# Variants of a minibinder against the SurA PpiC domain

The target is the PpiC domain of the chaperone SurA from Shigella dysenteriae serotype 1.

Target sequence: STELNLSHILIPLPENPTSDQVNEAESQARAIVDQARNGADFGKLAIAHSADQQALNGGQMGWGRIQELPGIFAQALSTAKKGDIVGPIRSGVGFHILKVND

Starting binder sequence: MKIAVNNPDKNDVEVYELTFEEAKEFLKKYLKELPKEEGPEYLSVRLFKGKTELGKFIRIKNKKQKEEFSEFIKELIKVVEKLEKEEKEKQ

Co-folded model of the target and the binder:
Amino acid sequence: STELNLSHILIPLPENPTSDQVNEAESQARAIVDQARNGADFGKLAIAHSADQQALNGGQMGWGRIQELPGIFAQALSTAKKGDIVGPIRSGVGFHILKVND
Amino acid sequence: MKIAVNNPDKNDVEVYELTFEEAKEFLKKYLKELPKEEGPEYLSVRLFKGKTELGKFIRIKNKKQKEEFSEFIKELIKVVEKLEKEEKEKQ
């Protein structure tokens, strides 16, 4: 099976967000994706922005099998290569950004 | 203490590991040097003590938010000063 080493950033949304809240969060997430794709350090971006509990650890998720990931991530990651920035991906808790480390 | 500053115009995110005194000096200098004209597309500042977030502000490209950002930094300096005093009283 395929295993990926990933890092992750969560840009949070409250429960039942307004349209303005969604649009602002999406804009923030897209700006972060652009920074990462232009070479900004993903771990530092996680420290600056991520609501996930791994933020201070650079958003590191470690190794995992692609089929064991939430379905919303697995499809987006199926064609991703080392170094790719994937997202933003909307979920019930906000917008997710992933970096494929290996 | 950690301070994370993201400036997308320079495609630059910086993370600093600072003592209480260094954090106060950083925030005071940053406030003094804040751009006087329209700022970057967005700018964020986030401060941690250990794993606890003490504050986060995201300034979106808009002249109206410049004053709010300045007031945020001033309040954050007060938070750092309060925490420094509390740490010394516990030791």

All structures and binding effects described here are computed rather than measured.

## Trial 1: V13->S

If the binder takes on V13->S, its engagement with the target will likely be severely impaired. V13, on the binder's second strand, rests against target K44 and L45, whereas the serine variant cannot be placed reliably. Serine is probably too small and polar to cover the leucine and the lysine's hydrocarbon stem. The starting sequence remains the working design.

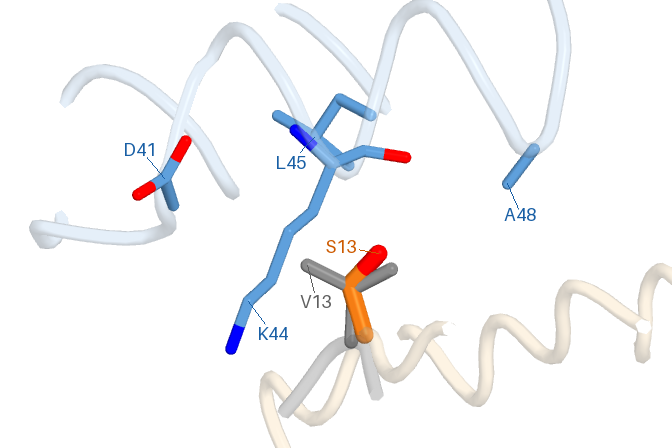
V13->S beside target K44 and L45, with the old side chain gray, the new one orange and target residues blue. Each close-up shows one of several predicted models, with close polar atoms joined by dashes; the text follows the consensus of the predictions, so the two can differ.

## Trial 2: N6->K/P8->N

According to the structural model, N6->K/P8->N greatly decreases binding. Binder N6, on the first strand, hydrogen-bonds to target Q35 and H49, and P8 in the following loop leans on that same Q35. The variant has no dependable binding mode and is dropped. Losing the hydrogen bonds is a plausible cause, but the two changes cannot be separated here.

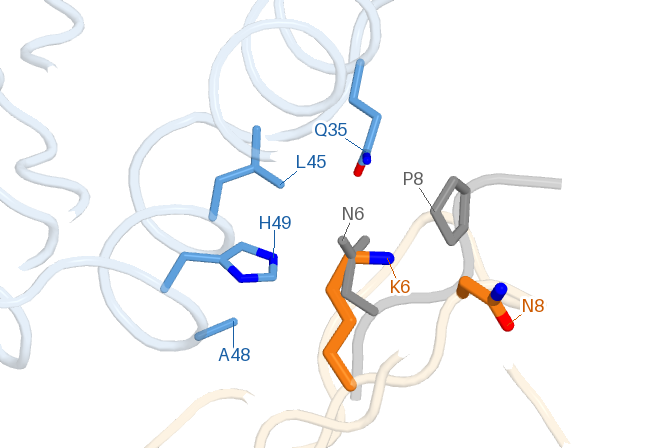
N6->K/P8->N near target Q35 and H49.

## Trial 3: V13->Y

Our model estimates that V13->Y sharply diminishes binding. The valine's fit against target K44 and L45 gives way to an uncertain complex, perhaps because an aromatic ring is too bulky here. V13 stays.

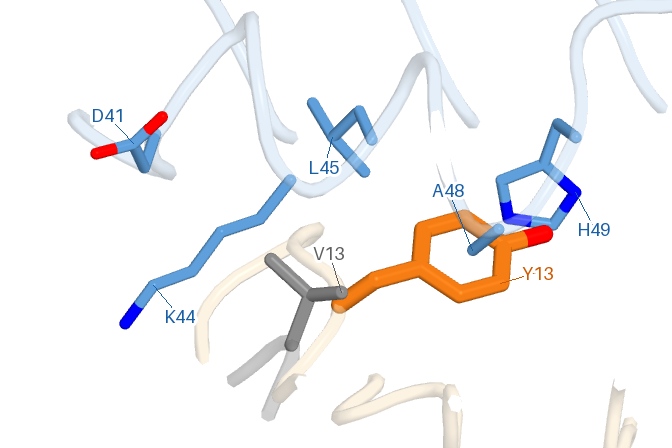
V13->Y laid onto the earlier design's pose, near target K44, L45 and A48.

## Trial 4: K2->L/N7->H

The modeled complex suggests that K2->L/N7->H tightens binding relative to the working design. Both first-strand positions are peripheral: L2 grazes target I47 and L56 where lysine grazed only L56, and H7, like the asparagine, just brushes target Q35. Elsewhere, binder I58 gains contact with target Q28. These modest shifts do not clearly explain the gain or assign it to either change. Both are carried forward.

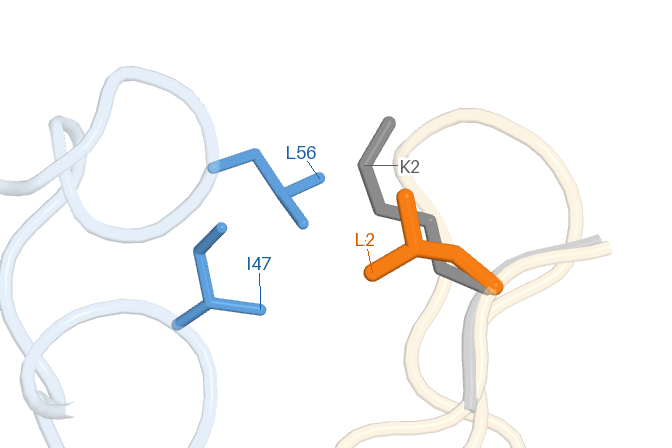
K2->L near target I47 and L56.

## Trial 5: V15->Q/R46->Y

The prediction for V15->Q/R46->Y is much poorer binding. On the binder's second strand, V15 lies against target K44 and I47. On the third, R46 hydrogen-bonds to the backbone of target I47 and S50 and contacts A48. Glutamine makes a nonpolar contact polar, and tyrosine lacks arginine's several hydrogen-bond donors, so either could explain why no convincing complex emerges. Neither is kept.

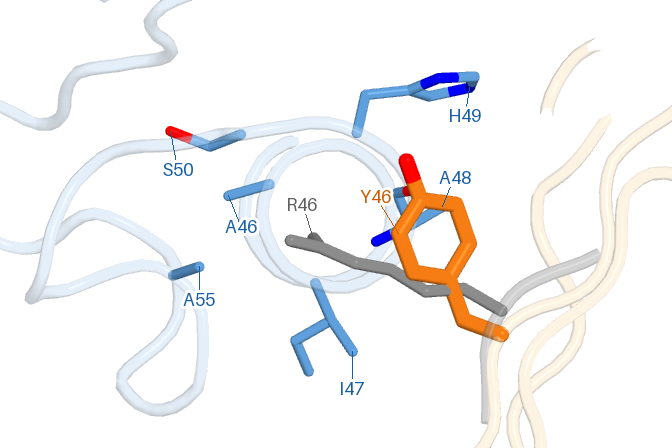
R46->Y laid onto the earlier design's pose, near target I47, A48 and S50.

## Trial 6: V15->Y/K51->M

With V15->Y/K51->M, engagement will likely be greatly impaired. Binder V15 contacts target K44 and I47, and the binder's loop residue K51 contacts target L56, but the variant's placement is unresolved. Tyrosine may crowd the target helix, although methionine could also contribute. The pair is discarded.

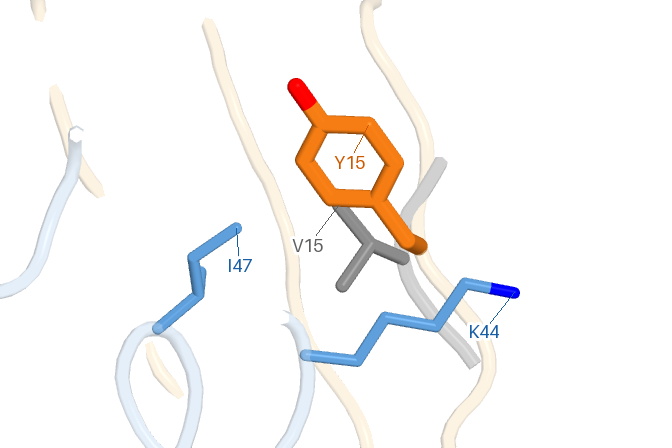
V15->Y beside target K44 and I47.

## Trial 7: V13->H

According to the structural model, V13->H strongly decreases binding, leaving no trustworthy pose. Histidine is both bulkier and more polar than valine, and probably suits the nonpolar surface of target K44 and L45 poorly. V13 is retained.

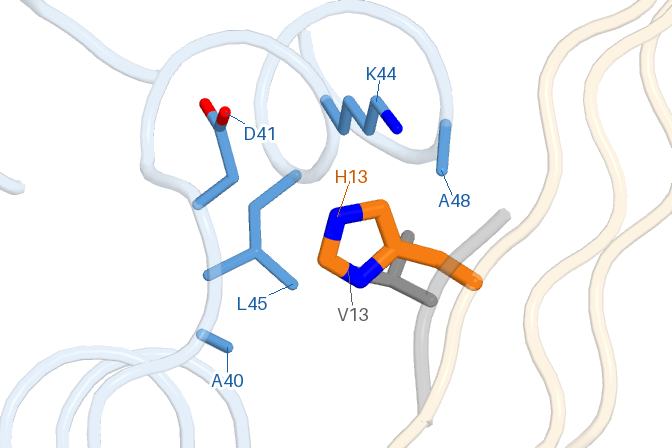
V13->H near target D41, K44 and L45.

## Trial 8: N6->Y

Our model estimates that N6->Y greatly diminishes binding. Tyrosine still touches target Q35 but loses the asparagine's hydrogen bonds to Q35 and H49. Binder A4 and P8 also lose contact with target I47 and Q35, respectively. A new bond from binder N11 to the target Q35 backbone and a contact between binder V13 and target A48 do not compensate. The site appears to need a compact hydrogen-bonding group, and N6 stays.

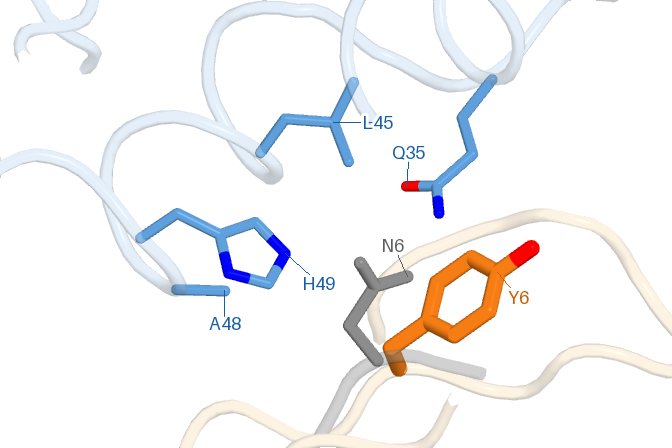
N6->Y near target Q35 and H49.

## Trial 9: V13->Y

The modeled complex suggests that V13->Y, now tested alongside L2 and H7, loosens binding drastically. As in trial 3, no reliable arrangement replaces the valine's contacts with target K44 and L45. The first-strand changes apparently make no room for the ring, and the working design stands.

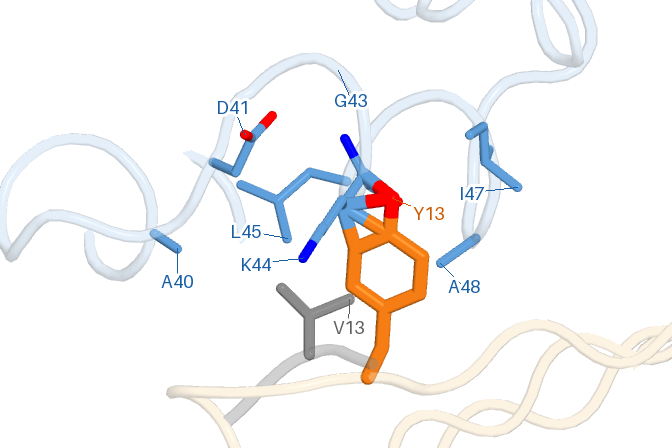
V13->Y among target D41, K44, L45 and A48.

## Trial 10: E53->R

The prediction for E53->R is improved binding. Glutamate on the binder's fourth strand has no lasting target contact, whereas arginine hydrogen-bonds to the backbone of target D52, in a loop. Binder Y42 and F48 gain contact with target A31 and I47, respectively, and the backbone of binder F57 bonds to target Q28. Meanwhile, binder A4, P8 and K51 lose their respective contacts with target I47, Q35 and L56. The gain could reflect this wider adjustment or the removal of a negative charge near the target aspartate. R53 joins the working design.

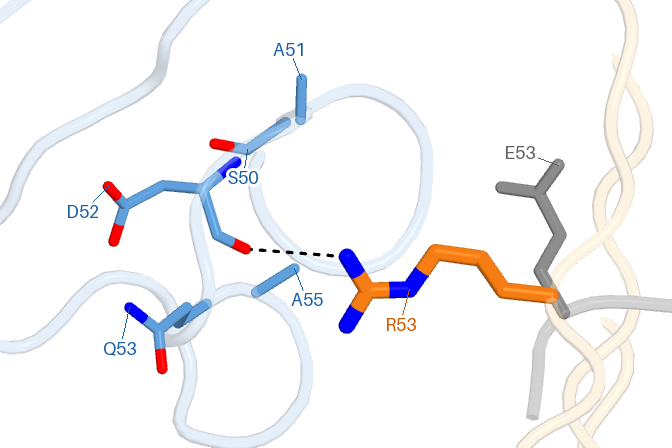
E53->R near target A51, D52 and Q53.

## Trial 11: V13->Q/R46->F

If the binder takes on V13->Q/R46->F, engagement will likely be far weaker, with no settled pose. Glutamine brings a polar amide to the position facing target K44 and L45, and phenylalanine cannot reproduce arginine's bonds to the backbone of target I47 and S50. Either may be responsible, and both are dropped.

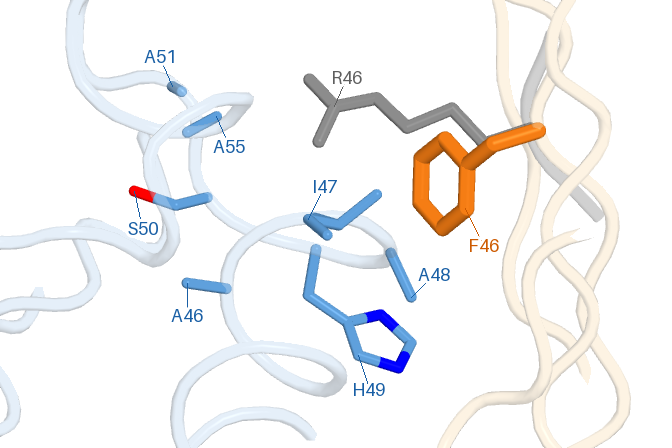
R46->F laid onto the earlier design's pose, near target I47, A48 and S50.

## Trial 12: V13->L

According to the structural model, V13->L leaves binding essentially unaffected. Leucine preserves the contacts with target K44 and L45, while binder N11 trades its bond to the target N38 backbone for one to target Q35. Given the serine, histidine and tyrosine results, the position seems to require a branched aliphatic side chain, with some latitude in length. The working design keeps valine.

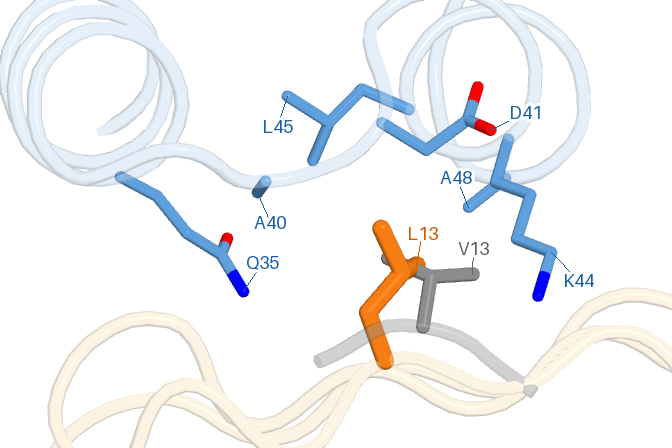
V13->L near target Q35, K44 and L45.

## Trial 13: F48->I

Our model estimates that F48->I boosts binding. Phenylalanine on the binder's third strand touches target I47 and L56, while isoleucine touches only L56. Binder E14 gains a salt bridge with target K44 and binder N11 a hydrogen bond to target Q35, although binder R59 loses its bond to target S27. The smaller, beta-branched residue suits a strand and may let the sheet settle more favorably against the target. I48 is carried forward.

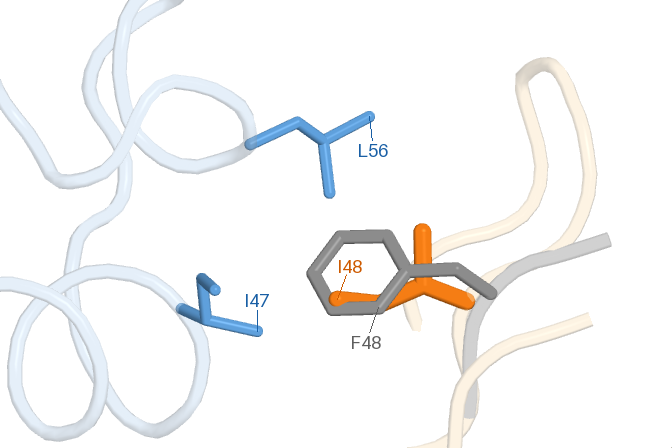
F48->I beside target I47 and L56.

## Trial 14: P8->K

The modeled complex suggests that P8->K loosens binding. In the working design, the loop proline again rests on target Q35, whereas lysine only skims target D34. Binder N11 loses its bond to target Q35, and binder F57 loses its bond to target Q28 and its contact with I32. New interactions of binder Y42 with target Q35 and binder R59 with target S27 do not make up the difference. Proline's rigidity may help position the loop, and P8 stays.

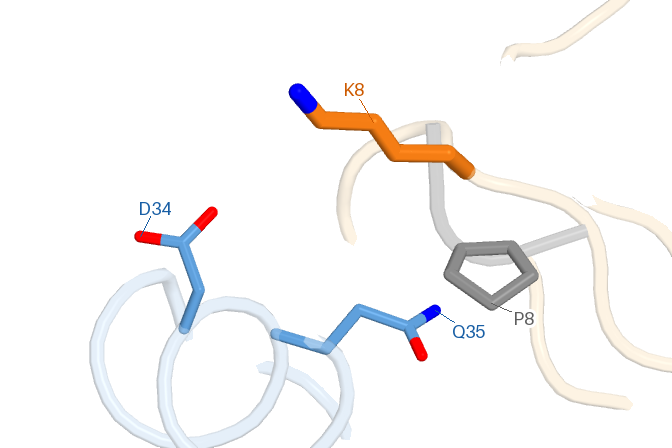
P8->K beside target D34 and Q35.

## Trial 15: R53->A

The prediction for R53->A is roughly unchanged binding. Alanine gives up the bond to the target D52 backbone and makes no persistent contact of its own. The gain in trial 10 may therefore owe more to removing glutamate than to that bond. The working design retains R53.

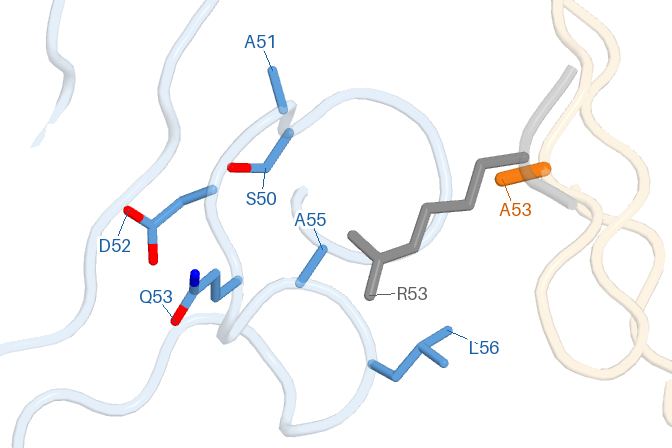
R53->A near target A51, D52 and Q53.

## Trial 16: N6->A

With N6->A, engagement will likely be severely impaired. A methyl group cannot hydrogen-bond to target Q35 and H49, and the binder no longer has a well-defined position. Since both alanine and tyrosine fare badly, the asparagine's polar contacts probably matter more than size alone. N6 is kept.

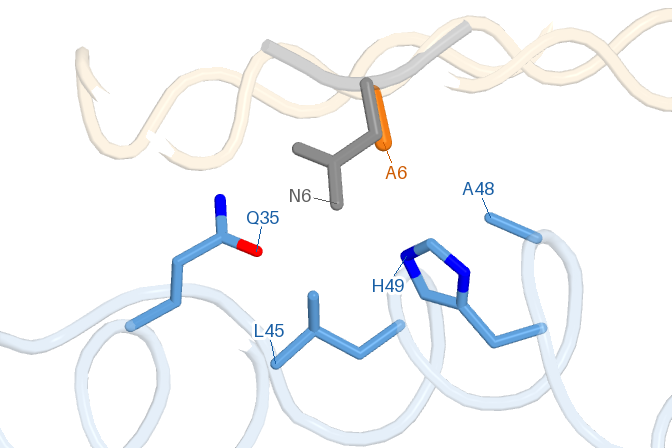
N6->A near target Q35 and H49.

## Trial 17: R46->L/F57->Y

According to the structural model, R46->L/F57->Y greatly decreases binding, and no credible complex remains. Leucine cannot supply arginine's bonds to the backbone of target I47 and S50. Binder F57, on the fourth strand, nestles against target Q28, I32 and H49, where an added hydroxyl might fit poorly. Every trial replacing R46 fares badly, but each includes a second change, so its role remains an inference. The pair is not adopted.

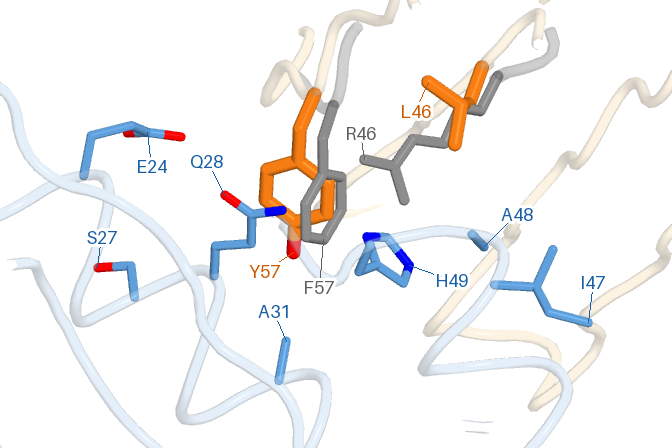
R46->L/F57->Y near target Q28, I47, A48 and H49.

## Trial 18: Y42->I/K49->Y

Our model estimates that Y42->I/K49->Y hardly changes binding. On the binder's third strand, Y42 hydrogen-bonds to target S27 and contacts target Q28 and A31. Isoleucine keeps none of these, and binder position 49 makes no steady contact as either residue. Binder F57 also loses its bond to target Q28 and its contact with I32, while binder R59 regains its bond to target S27. The contacts do not explain why these losses cost so little. Neither change is kept.

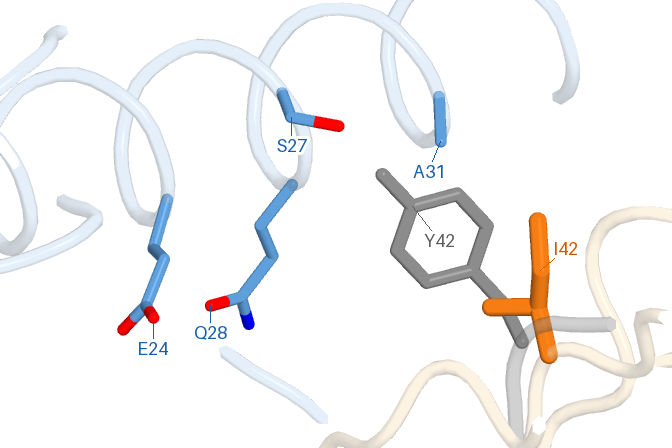
Y42->I near target S27, Q28 and A31.

## Final design and target preferences

The best design carries K2->L/N7->H/F48->I/E53->R and is predicted to bind far better than the start, with a confidently modeled interface.

Final binder sequence: MLIAVNHPDKNDVEVYELTFEEAKEFLKKYLKELPKEEGPEYLSVRLIKGKTRLGKFIRIKNKKQKEEFSEFIKELIKVVEKLEKEEKEKQ

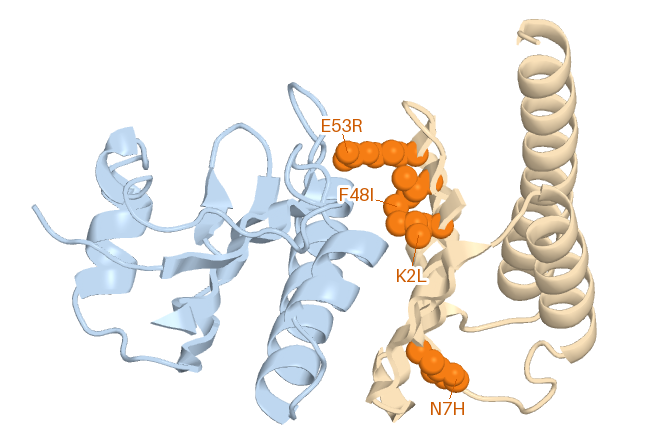
The final complex, with the target pale blue, the binder pale orange and side chains that differ from the start as orange spheres.

The predictions favor a binder whose strands cover the target's helical surface around Q35 and K44 to H49. The clearest preferences are a compact hydrogen-bonding residue at binder position 6, where asparagine bridges target Q35 and H49, and valine or leucine at binder position 13 against target K44 and L45. Alanine or tyrosine at 6 and serine, histidine or tyrosine at 13 are strongly disfavored. Proline is preferred to lysine at binder position 8.

Paired changes suggest, less directly, keeping binder V15 as a small nonpolar contact for target K44 and I47, binder R46 as a donor to the target backbone, and binder F57 as an aromatic contact for target Q28, I32 and H49. Toward the edge of the site, the predictions favor L2 and H7 together, isoleucine over phenylalanine at binder position 48 beside target L56, and arginine or alanine rather than glutamate at binder position 53, near target D52.